# Side-chain swaps in a minibinder against a streptococcal Knr4/Smi1-like protein

The target is a Knr4/Smi1-like domain-containing protein from Streptococcus.

Target sequence: MISKYTDEVFTKIEETYGIILPNEFKQVYCDLEQLPNGWYNWADFSRENTDCLKKQMEEVMGEITDEIDEIEWNDNWGECPNTIHEVHHFIKSKMKSSPALMPIVGHRYIACEPTAISPVFSIVGSEIIYYSASLTDF

Starting binder sequence: SLSINEKFNILIAILIILLEAVKEKAGEIGEEEAEKIIEEIKEDFYLRFYSLSQELKKDPNSTEEDFKETRKLILAFYLDLG

Computed backbone of the complex, before any changes:
Amino acid sequence: MISKYTDEVFTKIEETYGIILPNEFKQVYCDLEQLPNGWYNWADFSRENTDCLKKQMEEVMGEITDEIDEIEWNDNWGECPNTIHEVHHFIKSKMKSSPALMPIVGHRYIACEPTAISPVFSIVGSEIIYYSASLTDF
Amino acid sequence: SLSINEKFNILIAILIILLEAVKEKAGEIGEEEAEKIIEEIKEDFYLRFYSLSQELKKDPNSTEEDFKETRKLILAFYLDLG
């Protein structure tokens, strides 16, 4: 067996976590001979591992929300509302429509979109750094 | 001339316009074709944002304030992917 990340495994991941796996995730993971040190094992469907990954996916979004007052209004969103409640509501609505973030290692995430290129972000709270151009180059 | 962070913000504006335009045309071009175009736009902008982030890191005149603003703009970019 050349790789333990098969199409069946990818389907099970998507069903287990309710996400869309990026095409680049599938390309990279299907060619892995072994998981690099520290990388989360998305093919481990034990309850301990699935609970861990679900928690981390929820926590990254929760940490952004916990720092919602650190999120500055972007002029491209239109005129900034007059009340903090309206600003928070808009940002939370934006977050609901944003792709899920799945962790690769540590605090490095990719967006769950069916794209051929998946940039790697480093995320701590509301601070996002563009860590790598693609998962392949990571 | 435009600062690197001004270039980031212009790219965000263009991204929003392009994604909205494709979504508005989805009925004419078909949902599957619209989704493919959206993916291509996002992939192109991923490369453009990365290139600007590298340019900022390599510029000896970059300040901590420039990096702080860039982190805000990358969050805005993520929030505009939907």

None of these binders has been made or assayed, so every structure and outcome here is a computed prediction.

## Tyrosine in place of Glu43, phenylalanine in place of Leu47

The starting binder is the first baseline. On its second helix, Glu43 lies against target Thr115 and Ala116 and hydrogen-bonds to the Ala116 backbone, while Leu47 touches target Ile117. How do aromatic rings fare here?

Result: The mutant comes out far behind in the prediction, and the baseline stands. Tyr43 touches target Ile117 but loses the hydrogen bond, and Phe47 finds no lasting partner. The rings probably fit this target loop poorly.

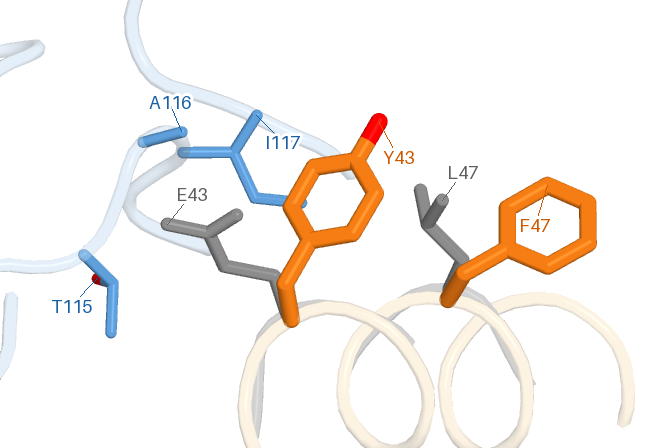
Tyrosine in place of Glu43 and phenylalanine in place of Leu47, with old side chains gray, new ones orange, and target Thr115, Ala116 and Ile117 blue. These views use one predicted model apiece and draw its polar contacts as dashes; the discussion ignores those that don't recur across predictions.

## Tyrosine in place of Glu43, phenylalanine in place of Tyr50

Binder Tyr50, also on the second helix, rests on target Tyr130, Ser132 and Ala133. What happens when it loses its hydroxyl alongside the same swap at 43?

Result: Predicted binding is reduced, so neither swap is kept. Phe50 retains its neighbors, whereas Tyr43 again lacks the bond to target Ala116, making it the likelier cause.

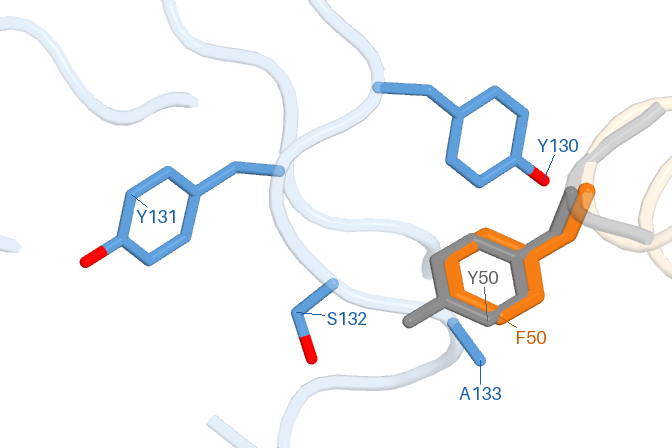
Phenylalanine in place of Tyr50, beside target Tyr130, Ser132 and Ala133.

## Asparagine in place of Phe49, phenylalanine in place of Tyr50

Binder Phe49 shares target Tyr130 with its neighbor Tyr50. Do the ring at 49 and the hydroxyl at 50 matter?

Result: Predicted binding is essentially unchanged, and the baseline stays. Both new residues still touch target Tyr130, although binder Tyr46 loses its backbone hydrogen bond there. Neither feature seems essential.

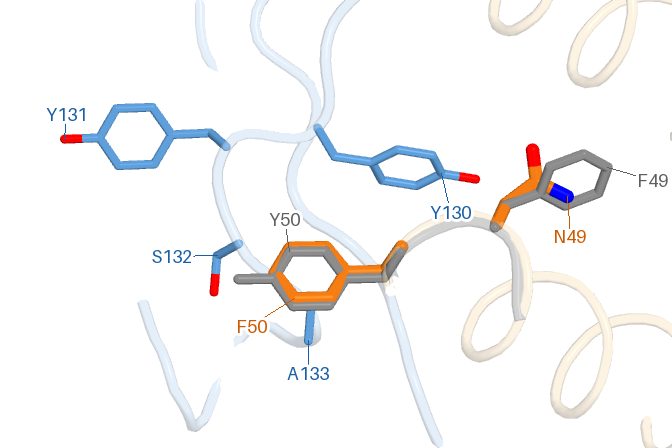
Asparagine in place of Phe49 and phenylalanine in place of Tyr50, near target Tyr130, Ser132 and Ala133.

## Histidine in place of Lys72, tryptophan in place of Ile74

On the binder's third helix, Lys72 forms a salt bridge with target Glu72, and Ile74 sits against target strand residues Phe121, Ile128, Ile129 and Tyr130. What do rings do here?

Result: This mutant ranks far worse and is dropped. His72 touches Glu72 without a salt bridge, and Trp74 loses Phe121 and Ile129. Histidine is mostly uncharged and tryptophan may be too bulky, so either could be responsible.

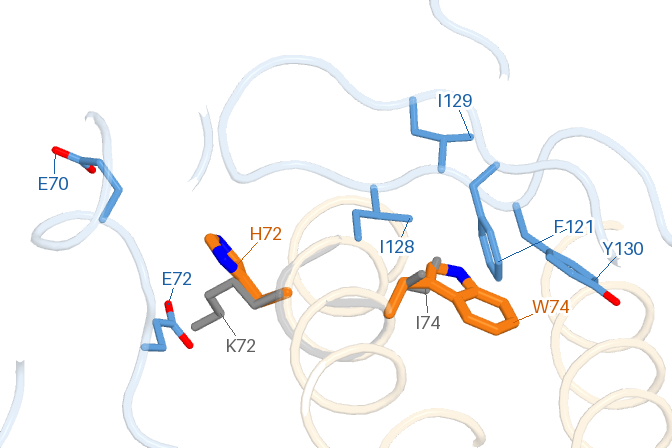
Histidine in place of Lys72 and tryptophan in place of Ile74, with target Glu72, Phe121, Ile128 and Tyr130.

## Aspartate in place of Arg71, lysine in place of Ile74

Binder Arg71 runs along target Glu127, Ile128 and Ile129, pairing its charge with Glu127. Ile74, a turn later, covers the nonpolar patch around target Phe121. How does the target respond to new charges?

Result: The mutant underperforms badly in silico and is discarded. No reliable bound structure emerges, but an acid facing Glu127 and a charge on a nonpolar patch are both plausible liabilities.

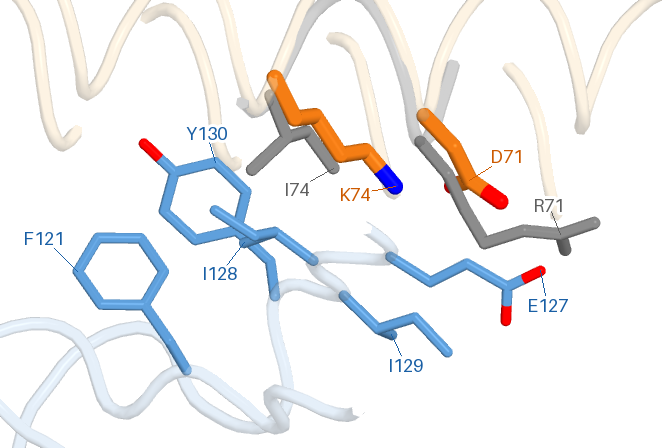
Aspartate in place of Arg71 and lysine in place of Ile74, with target Phe121, Glu127 and Ile128.

## Valine in place of Glu39, histidine in place of Leu75

Glu39, on the binder's second helix, touches target Pro114 and Thr115. Leu75, on the third, meets target Ile71, Ser126 and Ile128. What follows when one site loses polarity and the other gains it?

Result: Predicted binding is greatly reduced, and the baseline holds. Val39 keeps its partners, but His75 loses Ser126, and binder Tyr78 parts from target Met61. A polar ring between isoleucines is the likelier problem.

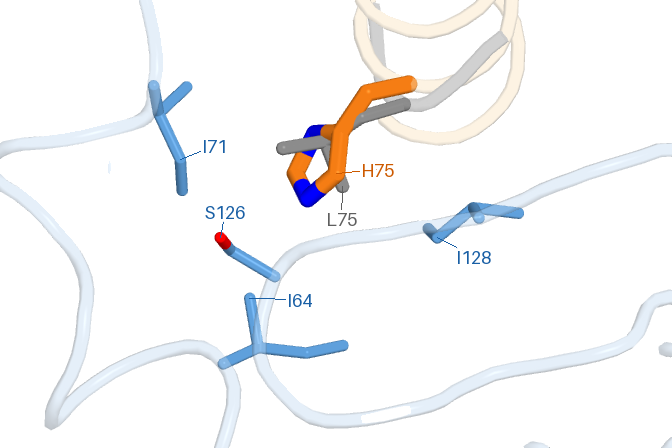
Histidine in place of Leu75, among target Ile64, Ile71, Ser126 and Ile128.

## Serine in place of Ala13, aspartate in place of Glu39

Ala13, on the binder's first helix, only grazes target Asn76, while Glu39 lies against target Pro114 and Thr115. Do an added hydroxyl and a shorter acid make a difference?

Result: The mutant ranks about level with the baseline and is not adopted. Ser13 hydrogen-bonds to Asn76, and Asp39 keeps the same neighbors. The new bond may merely replace one to water.

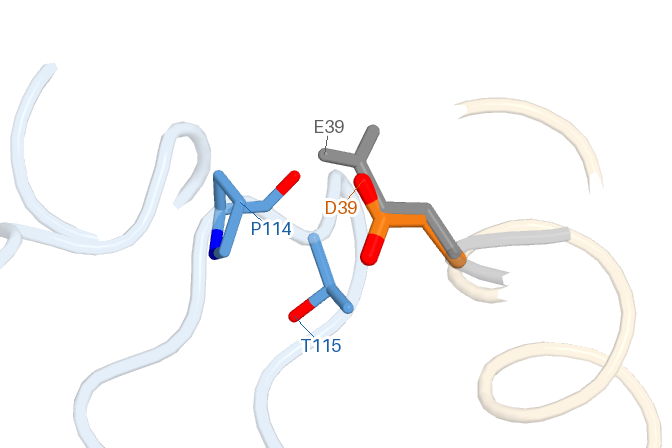
Aspartate in place of Glu39, next to target Pro114 and Thr115.

## Glycine in place of Glu43, phenylalanine in place of Leu73

Binder Glu43 bonds to the backbone of target Ala116, and Leu73, on the third helix, brushes target Asn74. What if the first side chain vanishes and the second grows?

Result: The prediction puts this mutant far behind, with no dependable placement on the target, and it is set aside. Glycine cannot make the side-chain bond and may loosen the helix, though Phe73 could also contribute.

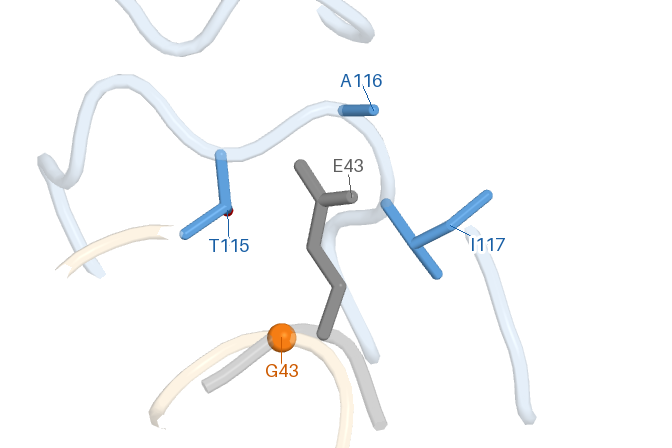
Glycine in place of Glu43, opposite target Thr115, Ala116 and Ile117.

## Tyrosine in place of Lys72, isoleucine in place of Gly82

Binder Lys72 pairs with target Glu72, and the terminal Gly82 hardly reaches target Ser97 and Pro99. How do bulky, uncharged replacements compare?

Result: The mutant ranks worse, leaving the baseline in place. Tyr72 touches target Glu70, Ile71 and Glu72 and bonds to the Glu70 backbone, while Ile82 lies along target Ser97 to Pro99. These additions may not repay the lost salt bridge and the lost contact between binder Ile16 and target Asn76.

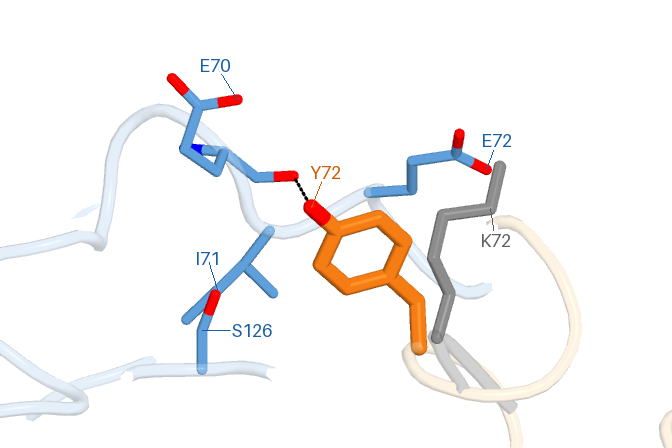
Tyrosine in place of Lys72, beside target Glu70, Ile71 and Glu72.

## Serine in place of Ala13, isoleucine in place of Leu75

The swap near target Asn76 returns, now with an isomer of binder Leu75, which meets target Ile71, Ser126 and Ile128. Are leucine and isoleucine interchangeable here?

Result: Predicted binding falls sharply, and both swaps are dropped. Ile75 keeps the same partners, Ser13 only skims Asn76, and binder Asn9 loses a hydrogen bond to target Asn74. The contacts hardly explain so large a fall, but the earlier tolerance of Ser13 points toward isoleucine's different branching.

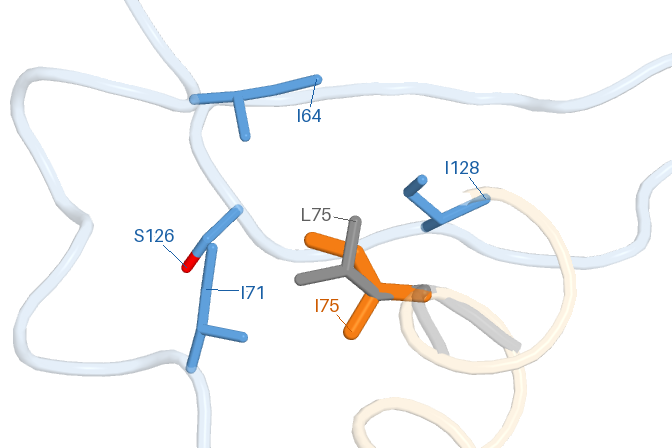
Isoleucine in place of Leu75, among target Ile64, Ile71, Ser126 and Ile128.

## Phenylalanine in place of Tyr46, leucine in place of Ser53

On the binder's second helix, Tyr46 hydrogen-bonds to target Glu113, touches Pro119 and bonds through its backbone to Tyr130. Binder Ser53 is at the edge of Tyr130's reach. What comes of removing both hydroxyls?

Result: The prediction is roughly a tie, so the baseline remains. Phe46 loses the Glu113 bond but adds target Thr115, and Leu53 settles against Tyr130. Extra packing may offset the missing bond.

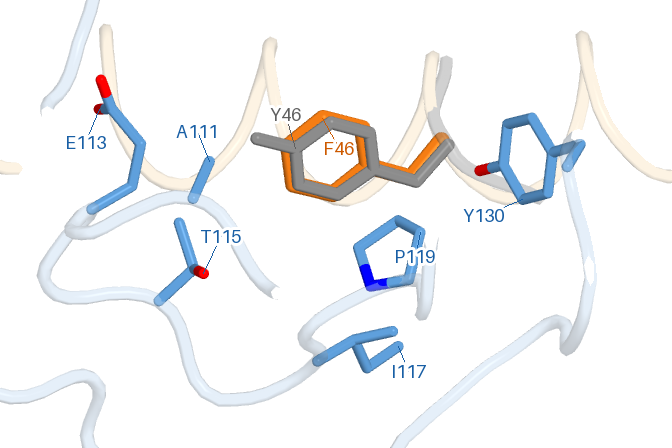
Phenylalanine in place of Tyr46, with target Glu113, Thr115, Pro119 and Tyr130.

## Lysine in place of Ala13, tyrosine in place of Phe77

Binder Ala13 has only glancing contact with target Asn76, as does third-helix Phe77 with target Phe121 and Tyr130. Can these positions take polar groups?

Result: The mutant ranks far worse and is not kept. With no trustworthy model of the complex, contacts cannot say why. Either swap might disturb the binder's own fold.

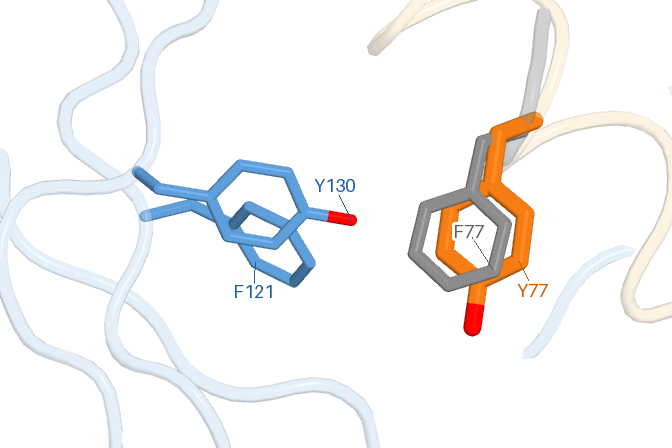
Tyrosine in place of Phe77, near target Phe121 and Tyr130.

## Methionine in place of Leu47, tryptophan in place of Phe49

Binder Leu47 and Phe49 touch target Ile117 and Tyr130, respectively. How do a longer chain and a wider ring fare?

Result: Predicted binding is much reduced, and the baseline is retained. The binder's position becomes uncertain, so crowding is only a guess, and neither swap can be singled out.

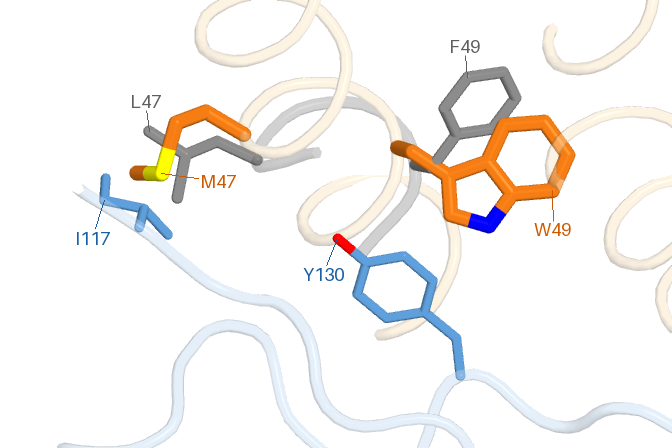
Methionine in place of Leu47 and tryptophan in place of Phe49, with target Ile117 and Tyr130.

## Aspartate in place of Glu43, tryptophan in place of Tyr78

Binder Glu43 bonds to the backbone of target Ala116. Tyr78, on the third helix, nestles among target Met61, Ser98, Pro99 and Leu101 and bonds to the Pro99 backbone. What do a shorter acid and a larger ring do?

Result: The mutant comes out ahead in the prediction and becomes the baseline. Asp43 bonds to the backbones of both Ala116 and Ile117. Trp78 keeps the tyrosine's contacts, adds target Ile64 and Met95, and bonds through its backbone to Ser98. A closer fit to the loop, a fuller pocket or both could explain the gain.

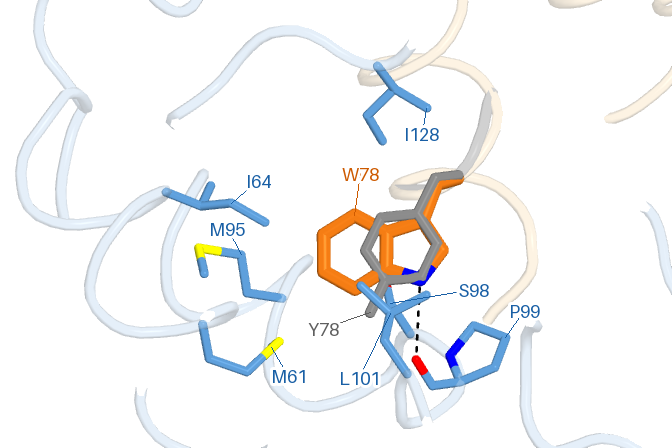
Tryptophan in place of Tyr78, among target Met61, Ile64, Met95, Pro99 and Leu101.

## Serine in place of Glu20, tyrosine in place of Trp78

Glu20, on the binder's first helix, has no consistent target partner, while Trp78 reaches target Ile64 and Met95. What happens when tyrosine returns with Asp43 still present?

Result: Predicted binding is about the same, and the baseline keeps Glu20 and Trp78. Tyr78 gives up Ile64 and Met95 but touches target Ile128. Either ring seems to serve, suggesting that Asp43 supplies much of the preceding gain.

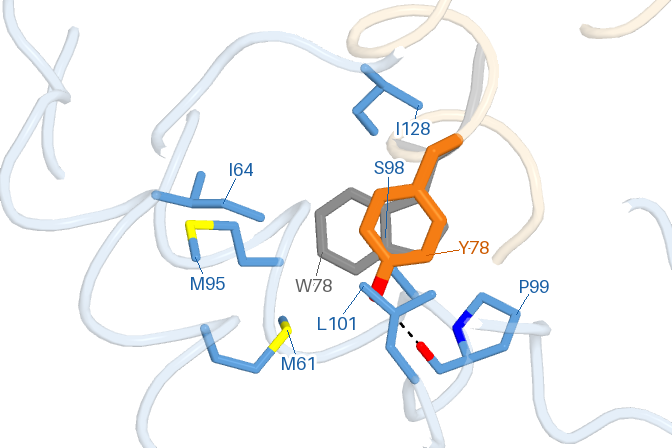
Tyrosine in place of Trp78, among target Met61, Pro99, Leu101 and Ile128.

## Alanine in place of Glu39, asparagine in place of Asp80

In this baseline, Glu39 touches target Pro114. Asp80, ending the third helix, leans on and hydrogen-bonds to target Trp77 and forms a salt bridge with target Lys94. What is the effect of removing both charges?

Result: Predicted binding is improved, and both swaps join the baseline. Ala39 touches target Thr115, and Asn80 holds Trp77 without the salt bridge. The contacts offer no clear explanation, though less negative charge may suit this acidic target.

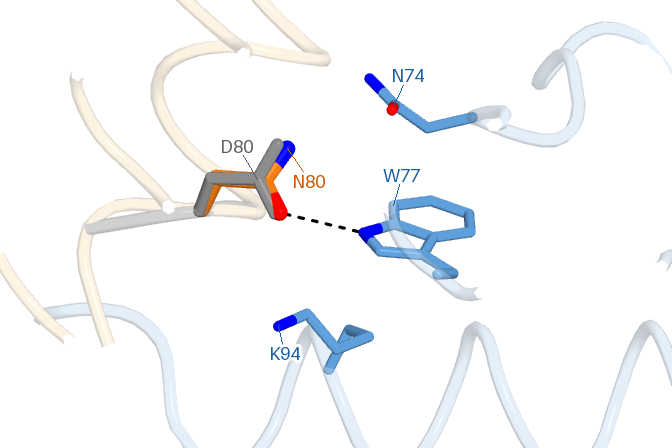
Asparagine in place of Asp80, with target Asn74, Trp77 and Lys94.

## Leucine in place of Ile74, isoleucine in place of Leu75

Binder Ile74 now touches target Phe121, Ile128 and Tyr130, and Leu75 touches target Ile64, Ile71, Ser126 and Ile128. Can the isomers trade places?

Result: The mutant underperforms heavily in silico and is dropped. Leu74 loses Phe121, Ile75 loses Ile64 and Ser126, and binder Arg71 loses its backbone bond to Ile128. New polar contacts form nearby, but exact shape appears to matter more.

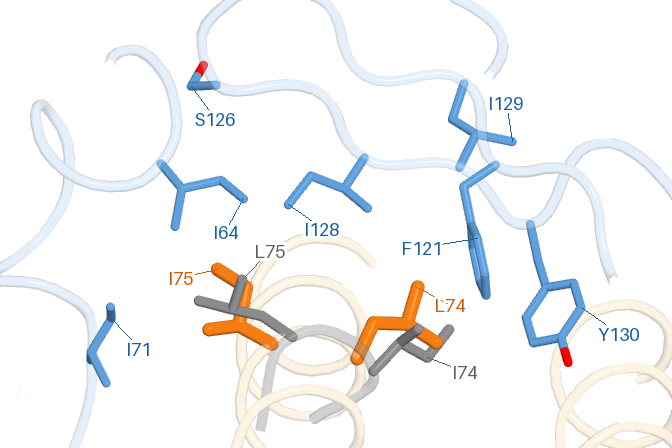
Leucine in place of Ile74 and isoleucine in place of Leu75, with target Ile64, Ile71, Phe121 and Ile128.

## Isoleucine in place of Leu47 and of Leu75

Binder Leu47 rests on target Ile117, and Leu75 sits among the target's isoleucines and Ser126. What if both branch closer to the backbone?

Result: This mutant ranks far worse, and the baseline stands. Ile47 keeps Ile117, but Ile75 again loses target Ile64 and Ser126, and binder Arg71 loses its salt bridge and backbone bond. Ile75 is the likelier cause, since every mutant carrying it falls far behind, although it is never tried alone.

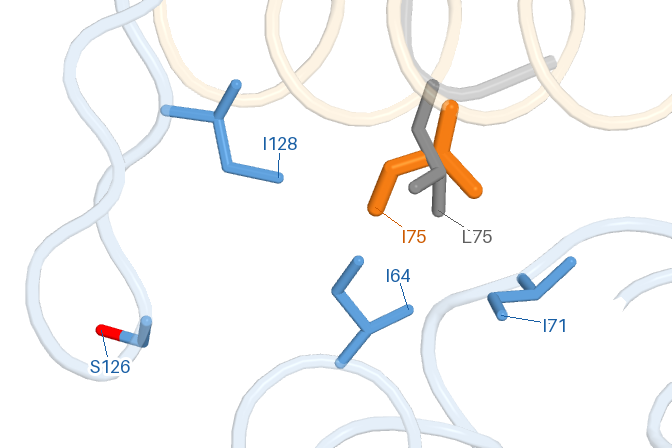
Isoleucine in place of Leu75, facing target Ile64, Ile71, Ser126 and Ile128.

## What this target wants from a binder

The best design carries Ala39, Asp43, Trp78 and Asn80. It ranks far better than the start, and its interface is predicted with confidence.

Final binder sequence: SLSINEKFNILIAILIILLEAVKEKAGEIGEEEAEKIIAEIKDDFYLRFYSLSQELKKDPNSTEEDFKETRKLILAFWLNLG

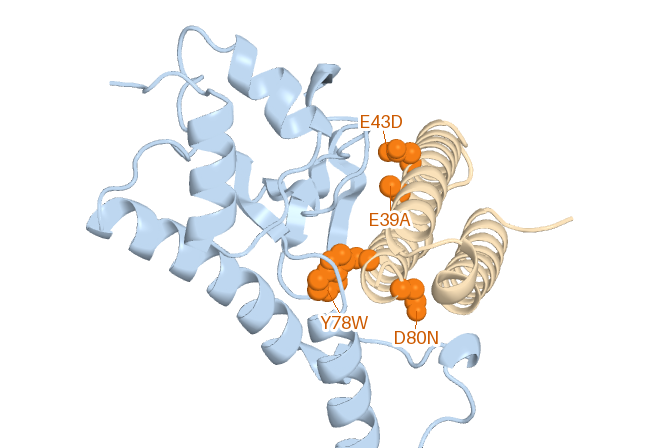
The final complex, with the target pale blue, the binder pale orange and side chains that differ from the start as orange spheres.

The predictions favor an interface carried by the binder's second and third helices. Because the swaps come in pairs, the preferences of single positions are inferences.

On the second helix, they favor a short acid at 43 that bonds to the backbone of target Ala116 and Ile117, with leucine retained at 47. Positions 39, 46, 49 and 50 tolerate some change.

On the third helix, they favor isoleucine at 74 and leucine at 75 against the nonpolar surface around target Ile128. Position 78 suits tyrosine or tryptophan, each able to hydrogen-bond to the backbone of target Pro99. Positive side chains at 71 and 72 complement target Glu127 and Glu72, and neutral residues at 39 and 80 are favored as a pair.

The predictions argue against tyrosine or glycine at 43, losing the positive charges at 71 and 72, and altering the size, polarity or branching at 74 and 75.